# Fitting a minibinder to DarP

An arginine stands at the heart of this site on DarP, a ribosome maturation protein from Pseudomonadota, and residues from two helices of a 71-residue minibinder gather around it. Every structure here is a computed model, and every gain, loss or tie is likewise an estimate rather than a measurement.

Target sequence: MQNNPENDHKQDDGPSKTQRKKDMHALQEIGEQLVELDQKKLIQFNLPEILIDAINLARPMNKHGARRRQMQYIGKLMRNIDVLPIQEKLDSWQQVSVHQTARLHQLERWRERLLSDEHALTEFAQKYPAADLQHLRLLIRNAQKEKAAEKPPKSFRLLFQELQVIITEV

Starting binder: SLIDEMIEFLEKIEKLKGDEKEDLLDEFLDFLFDKLDDDDISKDDEKAAEEMLDYLFSDVWYPFYKEKAAQ

Predicted starting complex, target first:
Amino acid sequence: MQNNPENDHKQDDGPSKTQRKKDMHALQEIGEQLVELDQKKLIQFNLPEILIDAINLARPMNKHGARRRQMQYIGKLMRNIDVLPIQEKLDSWQQVSVHQTARLHQLERWRERLLSDEHALTEFAQKYPAADLQHLRLLIRNAQKEKAAEKPPKSFRLLFQELQVIITEV
Amino acid sequence: SLIDEMIEFLEKIEKLKGDEKEDLLDEFLDFLFDKLDDDDISKDDEKAAEEMLDYLFSDVWYPFYKEKAAQ
């Protein structure tokens, strides 16, 4: 039997040179993300030891030339592993960070509106029916008084915390 | 030939140490990547350049920097 799957691998139908360059660039981008991880996160990927050692060597490199070459080496090492699970994990962590940032901006916008627009609380209550509106009214009133009296913004900060609890529960 | 040029680089690198070795190694790596970027490169030359890159990274570049980091 001379049918070896490896022989089919050598056909001319393989990836173009343009696609191979694009794939190598993608591998280097994954490598850059891995180099930026702390060790606790890095060990979750179960990477080959040679790749872990290469990543660890790259971390202290500050010279652009040497670091560029180390990233090329890391990229070549990654050609021999399945990178899809690695990319999926990195993307999930990035997506959580993006969602957290967007939520922070949403909270800041709601707090600003609640303090400046008398109709905002009604709109908020429609969107978040479980909210403790009496408590929110108290925090809003007290934050406005603190600002007018130039007092420390205690209720202003407490309002943000209350909005965070309400919005995160949904 | 590509093989002759690669042999010349290797012979020069073997005679060097420190920063001069690093500079020539960097020049050699650039040379190989430029050859691999050439759309008209022959299959034999492409294979030879890729095999030289693998050797340089694993046996020359990585050991060189691993030793430097240990100092």

That arginine is the target's Arg69. The binder's helix 2 approaches it with Asp26, Leu29 and Asp30, while helix 3 lays Phe57, Trp61, Tyr62 and Tyr65 along the target surface that includes Ala66 and Tyr73. Other binder carboxylates meet the target's Arg20, Lys21, Lys76 and Arg79.

Mutations always refer to the binder. Each candidate is built on and compared with the baseline, the best design so far.

## Around the target's Arg69 and Tyr73

Q: Does Ile3Leu/Phe57Tyr/Ser58Lys leave the binder's predicted affinity intact?

A: Yes, it is about the same, and the baseline stays. Phe57 rests against the target's Gln72, Tyr73 and Lys76, whereas tyrosine keeps only Tyr73. Position 58 loses its faint touch on that ring, and position 3, in helix 1, makes no lasting contact either way. New packing by the binder's Asp30 and Tyr65 may offset the losses.

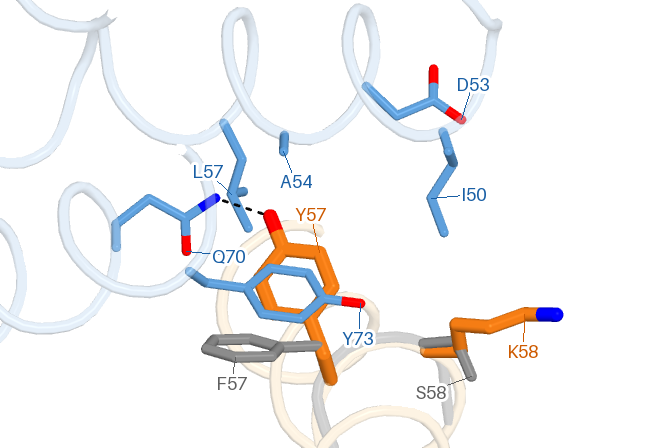
Phe57Tyr/Ser58Lys near the target's Leu57, Gln70 and Tyr73, with the old binder laid onto the new pose, old side chains gray, new ones orange and target residues blue. The close-ups each come from a single predicted structure, whose polar contacts are dashed; the text counts only contacts that most of the models share.

Q: Is this binder improved by Phe33Glu?

A: It appears so, with a large predicted gain. In helix 2, Phe33 lies against the target's Gln72. Glutamate hydrogen-bonds to that glutamine and forms a salt bridge with Arg69, so a negative charge probably suits this basic patch better than a ring. Elsewhere, the binder's Asp54 gains a bridge to the target's Arg79, while Glu50 loses its links to Lys76 and Arg79. Phe33Glu joins the baseline.

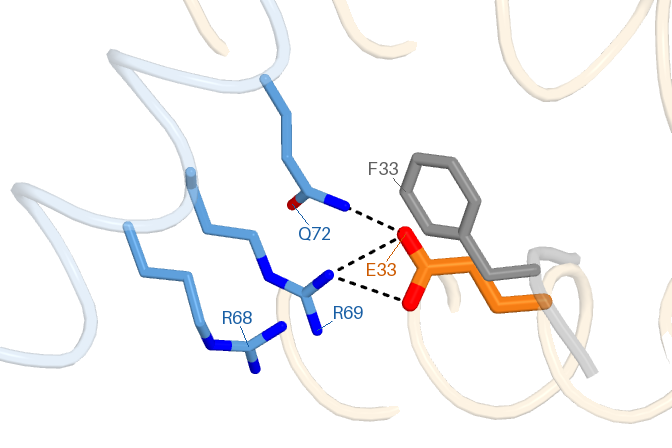
Phe33Glu with the target's Arg68, Arg69 and Gln72.

Q: Does Glu22Tyr/Glu50Asn/Phe57Tyr/Ser58Thr weaken or strengthen the modelled association with the target?

A: It weakens it greatly, and no reliable complex emerges. In the baseline, Glu22, Glu50 and Ser58 only graze the target, while Phe57 now contacts its Arg69, Gln72, Tyr73 and Lys76. Disturbing that packing could matter, but tyrosine was tolerated earlier, so the cause is unclear.

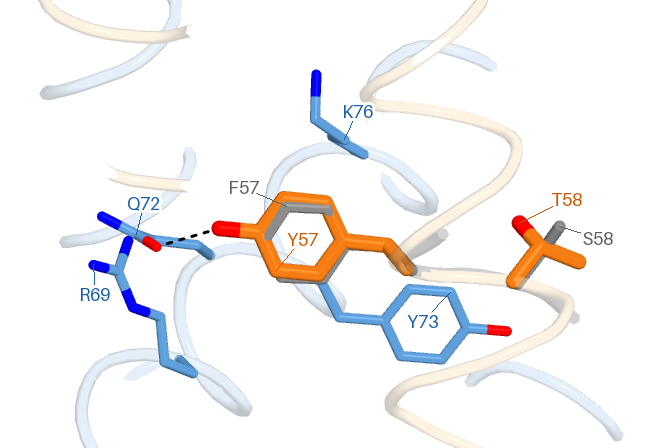
Phe57Tyr/Ser58Thr with the target's Arg69, Gln72, Tyr73 and Lys76.

Q: Does predicted affinity survive Leu29Arg/Leu36Tyr/Asp39Glu/Tyr65Arg?

A: No, it drops sharply, leaving the pose uncertain. In the baseline, Leu29 lies on the target's Arg69, Tyr65 covers its Met61 and Ala66, and Leu36 and Asp39 sit by its Lys17. Putting arginines at nonpolar contacts on an already basic site is a plausible cause, though no mutation is isolated.

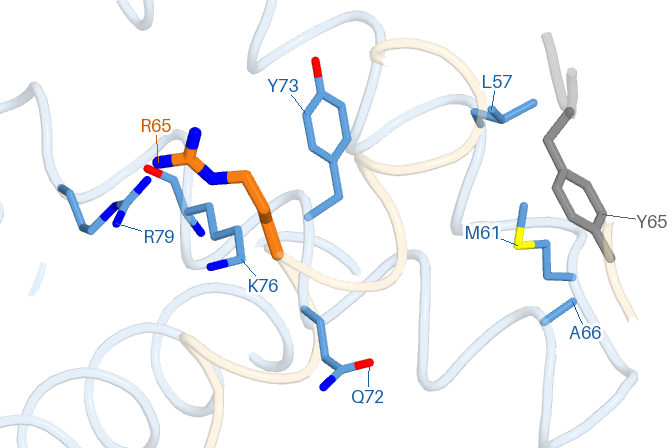
Tyr65Arg laid onto the earlier pose, with target residues including Leu57, Met61 and Ala66.

## Opposite the target's Gln72 and Lys76

Q: Is the binder improved by Glu22Asp/Asp54Leu/Phe57Met?

A: It appears not; predicted binding is much worse. Asp54, in helix 3, pairs with the target's Lys76 and Arg79, but uncharged leucine can only lean on Lys76. Methionine at 57 retains just the target's Tyr73, and position 22 loses its slight contact with Ala66. Lost charge pairing and thinner packing may both contribute.

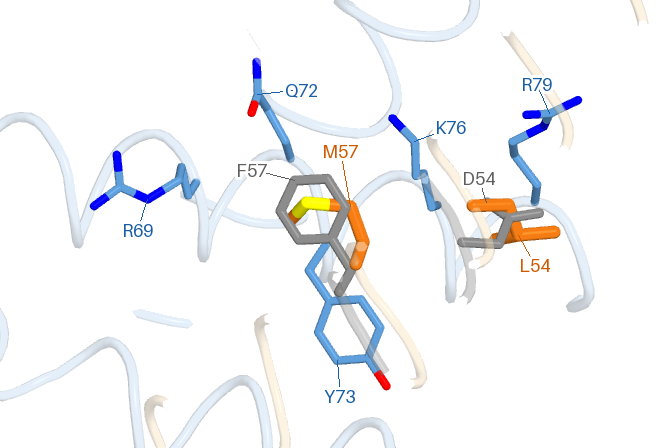
Asp54Leu/Phe57Met with the target's Arg69, Gln72, Tyr73, Lys76 and Arg79.

Q: Is Glu33Leu/Asp54Arg/Phe57Ser expected to weaken or strengthen the association?

A: To weaken it severely, with no dependable pose. Leucine cannot reproduce Glu33's polar bonds, arginine at 54 would face the target's positive Lys76 and Arg79, and serine offers little of Phe57's packing surface. Any of these could be responsible.

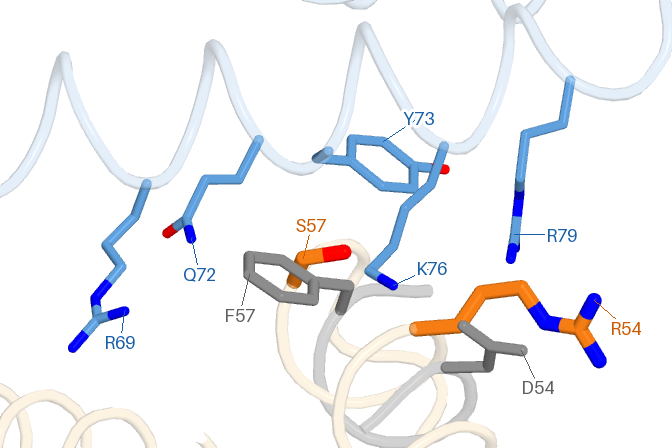
Glu33Leu/Asp54Arg/Phe57Ser, shown at positions 54 and 57 on the earlier pose, with the target's Gln72, Tyr73, Lys76 and Arg79.

Q: Does Glu33Asp/Asp54Trp/Lys66His leave predicted affinity intact?

A: No, it falls steeply, and the binder cannot be placed with confidence. Aspartate keeps Glu33's charge but may be too short to reach the same partners. Tryptophan removes the charge behind Asp54's salt bridges, while Lys66 only brushes the target's Leu57. Their separate effects are unknown.

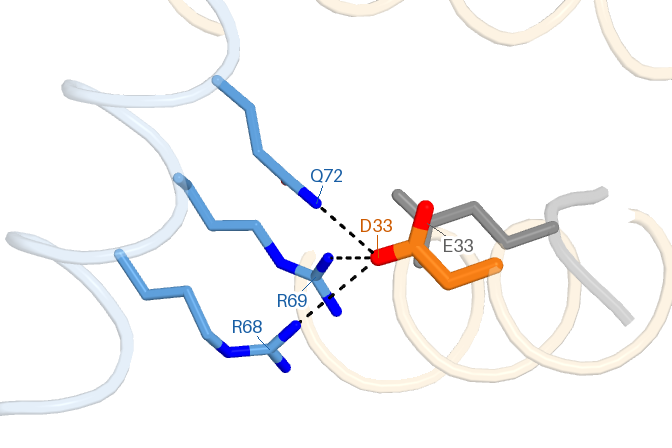
Glu33Asp with the target's Arg68, Arg69 and Gln72.

Q: Does Glu33Gln/Asp39Trp/Glu46Tyr/Phe57Val improve the binder?

A: It appears not; the prediction is far worse and gives no trustworthy pose. The mutations remove acids beside the target's Arg69, Lys17 and Arg20, respectively, and shrink the side chain on its Tyr73. Losing the salt bridges of Glu33 and Glu46 is a reasonable suspect.

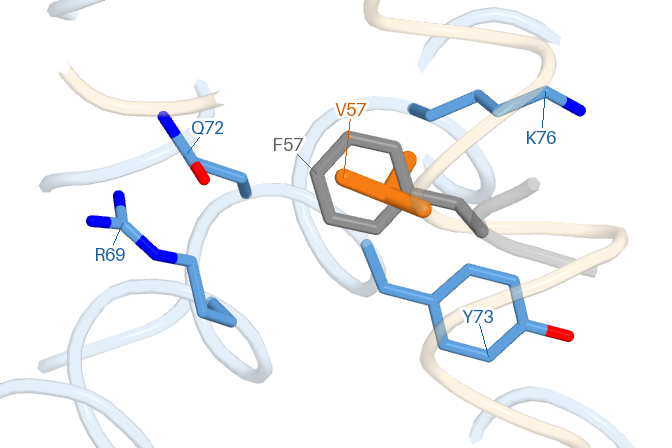
Phe57Val with the target's Arg69, Gln72, Tyr73 and Lys76.

Q: Does Leu29Asp/Leu53Tyr/Phe57Met weaken or strengthen the modelled association?

A: It weakens it. Asp29 adds salt bridges to the target's Arg68 and Arg69, and Tyr53 hydrogen-bonds to Gln72, where Leu53 merely skimmed Lys76. However, Met57 holds only the target's Gln72 and Tyr73. The binder's Glu33 switches from Arg69 to Arg68, and Trp61 loses the target's Ala66 and Gln70. New bonds may come at the expense of existing ones.

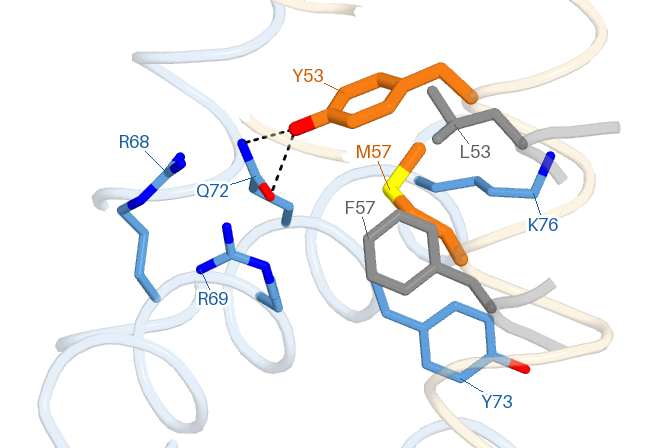
Leu53Tyr/Phe57Met with the target's Arg68, Arg69, Gln72, Tyr73 and Lys76.

## The binder's loop and the middle of helix 3

Q: Is predicted affinity intact after Ser58Lys alone?

A: No, it drops. Serine and lysine both make only glancing contact with the target's Tyr73, so the contacts do not explain the loss. Added positive charge near a basic surface might, although this mutation was tolerated in the first candidate, on a different background.

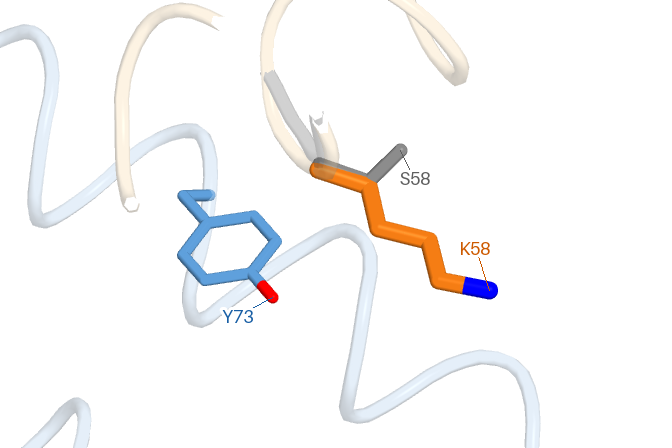
Ser58Lys with the target's Tyr73.

Q: Is this binder improved by Asp40Asn?

A: It appears not; predicted binding is essentially unchanged, and the baseline stays. Neither residue at this loop position holds a lasting contact with the target, which probably makes the charge dispensable.

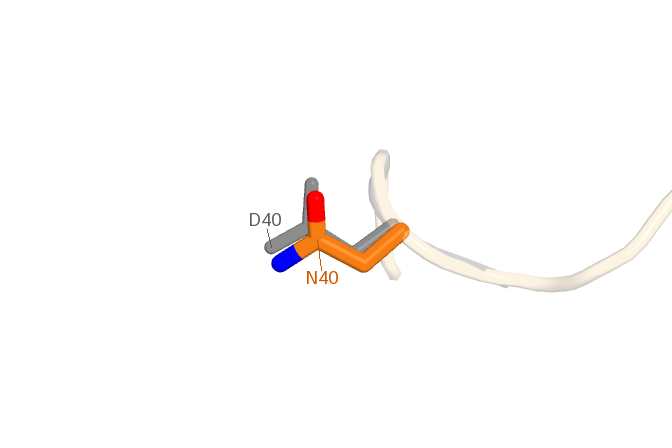
Asp40Asn, with no target residue near enough to draw.

Q: Does Phe57Trp weaken or strengthen the predicted association?

A: It weakens it greatly. Tryptophan touches the same target residues as phenylalanine, but the binder's Asp54 loses its salt bridge to the target's Arg79. The larger ring may fit poorly and shift the neighboring part of helix 3.

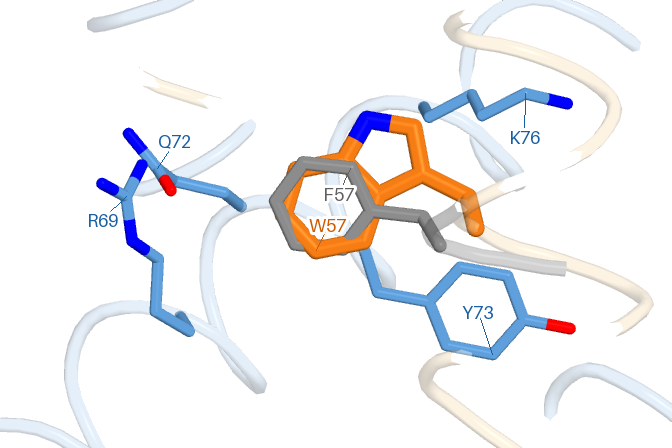
Phe57Trp with the target's Arg69, Gln72, Tyr73 and Lys76.

Q: Does Asp40Asn/Leu53Thr/Phe57Leu leave predicted affinity where it is?

A: No, it actually increases. Leucine at 57 keeps the target's Gln72 and Tyr73 while releasing Arg69 and Lys76, and Thr53 has no steady partner. The binder's Glu33 gains a bridge to the target's Arg68, and Asp54 now packs against Lys76 instead of pairing with its charge. Smaller side chains may let the helix settle better. Asp40Asn was neutral alone, which points toward positions 53 and 57 without separating them. All three mutations enter the baseline.

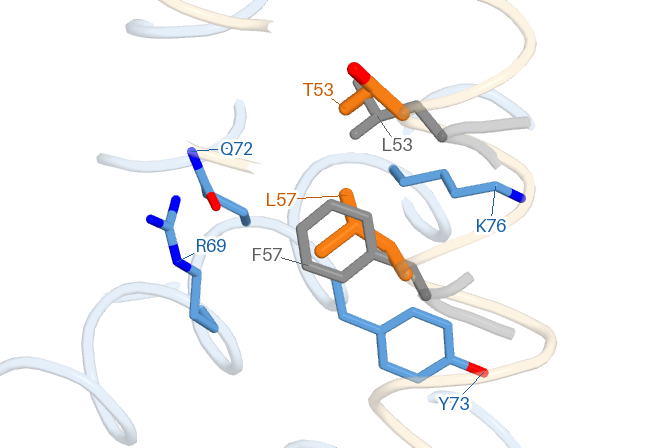
Leu53Thr/Phe57Leu with the target's Arg69, Gln72, Tyr73 and Lys76.

## Along helix 2 and toward the target's Met61

Q: Is the binder improved by Glu20Ala/Asp23Ala/Asp30Gln/Asp38Glu?

A: It appears so; predicted binding improves, and all four are carried forward. Asp30's salt bridges with the target's Arg68 and Arg69 give way to a glutamine hydrogen bond with Arg69. Position 38 keeps its backbone bond to the target's Lys17, positions 20 and 23 stay out of steady contact, and Glu33 loses its bond to Gln72. These contacts do not explain the gain. Less charge crowding on the acidic helix 2, or alanine's preference for helices, might.

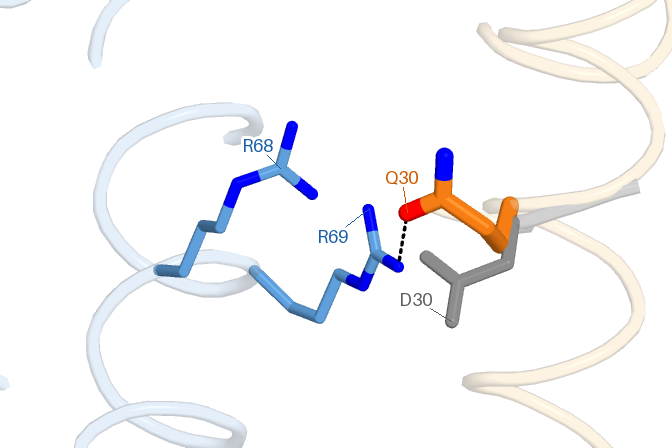
Asp30Gln with the target's Arg68 and Arg69.

Q: Does Leu29Tyr/Ser42Asn/Tyr65Val weaken or strengthen the modelled association?

A: It weakens it. Tyr65 spans the target's Leu57, Met61 and Ala66, but valine reaches only Met61. Tyr29 still lies on the target's Arg69, yet the binder's Asp26 and Gln30 lose hydrogen bonds to that arginine. Loop position 42 stays clear of the target. Reduced nonpolar cover and crowding near Arg69 are both possible causes.

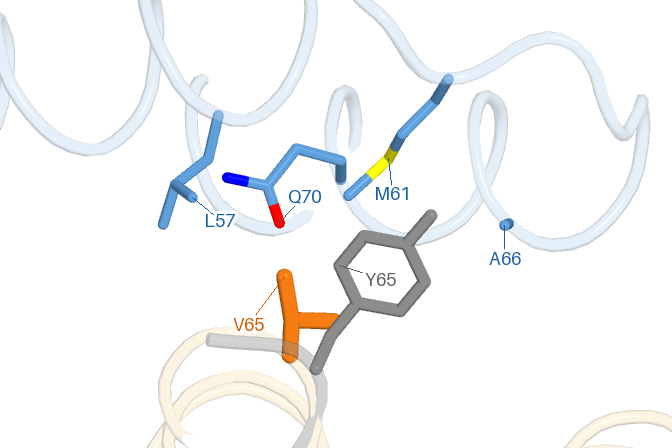
Tyr65Val with the target's Leu57, Met61, Ala66 and Gln70.

Q: Does Glu50Gln/Leu57Pro/Tyr65Arg/Ala69Leu leave predicted affinity intact?

A: No, it drops sharply, and no convincing pose remains. Glu50 gives up the charge now paired with the target's Arg20, and arginine replaces Tyr65 on a nonpolar patch. The binder's Ala69 makes only passing contact. Proline at 57 probably distorts helix 3 where it meets the target's Tyr73, though the effects cannot be separated.

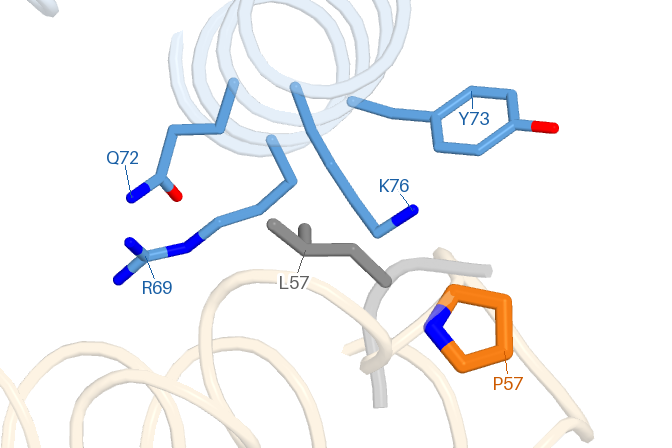
Leu57Pro laid onto the earlier pose, with the target's Arg69, Gln72, Tyr73 and Lys76.

## The interface as a whole

The best design carries Glu20Ala/Asp23Ala/Asp30Gln/Phe33Glu/Asp38Glu/Asp40Asn/Leu53Thr/Phe57Leu. It is predicted to bind far better than the starting binder, with a confidently modelled interface.

Final binder: SLIDEMIEFLEKIEKLKGDAKEALLDEFLQFLEDKLDEDNISKDDEKAAEEMTDYLLSDVWYPFYKEKAAQ

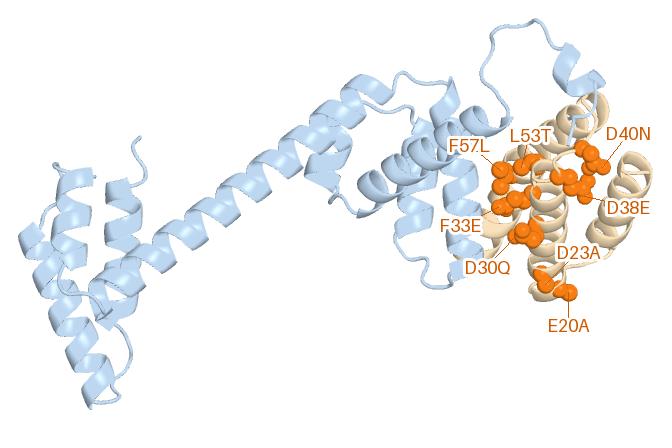
The final complex, target pale blue and binder pale orange, with side chains that differ from the start as orange spheres.

The predictions favor well-placed acids against this basic site. The clearest case is the binder's Glu33, paired with the target's Arg68 and Arg69 and accompanied by Asp26, nonpolar Leu29 and neutral Gln30. The binder's Asp37 meets the target's Lys21, Glu46 and Glu50 meet Arg20, and Asp54 meets Arg79. More acid is not automatically better, as the best design sheds several.

On helix 3, the models favor leucine at 57 against the target's Gln72 and Tyr73, together with a small threonine at 53. The aromatic Trp61, Tyr62 and Tyr65 cover the target's Ala54, Leu57, Met61 and Ala66, although the first two are never varied.

The predictions argue directly against tryptophan at 57 and lysine at 58. On the weaker evidence of combined mutations, they also discourage replacing Glu33 or Asp54, giving up the ring at 65, placing arginine against this site, or putting proline into helix 3.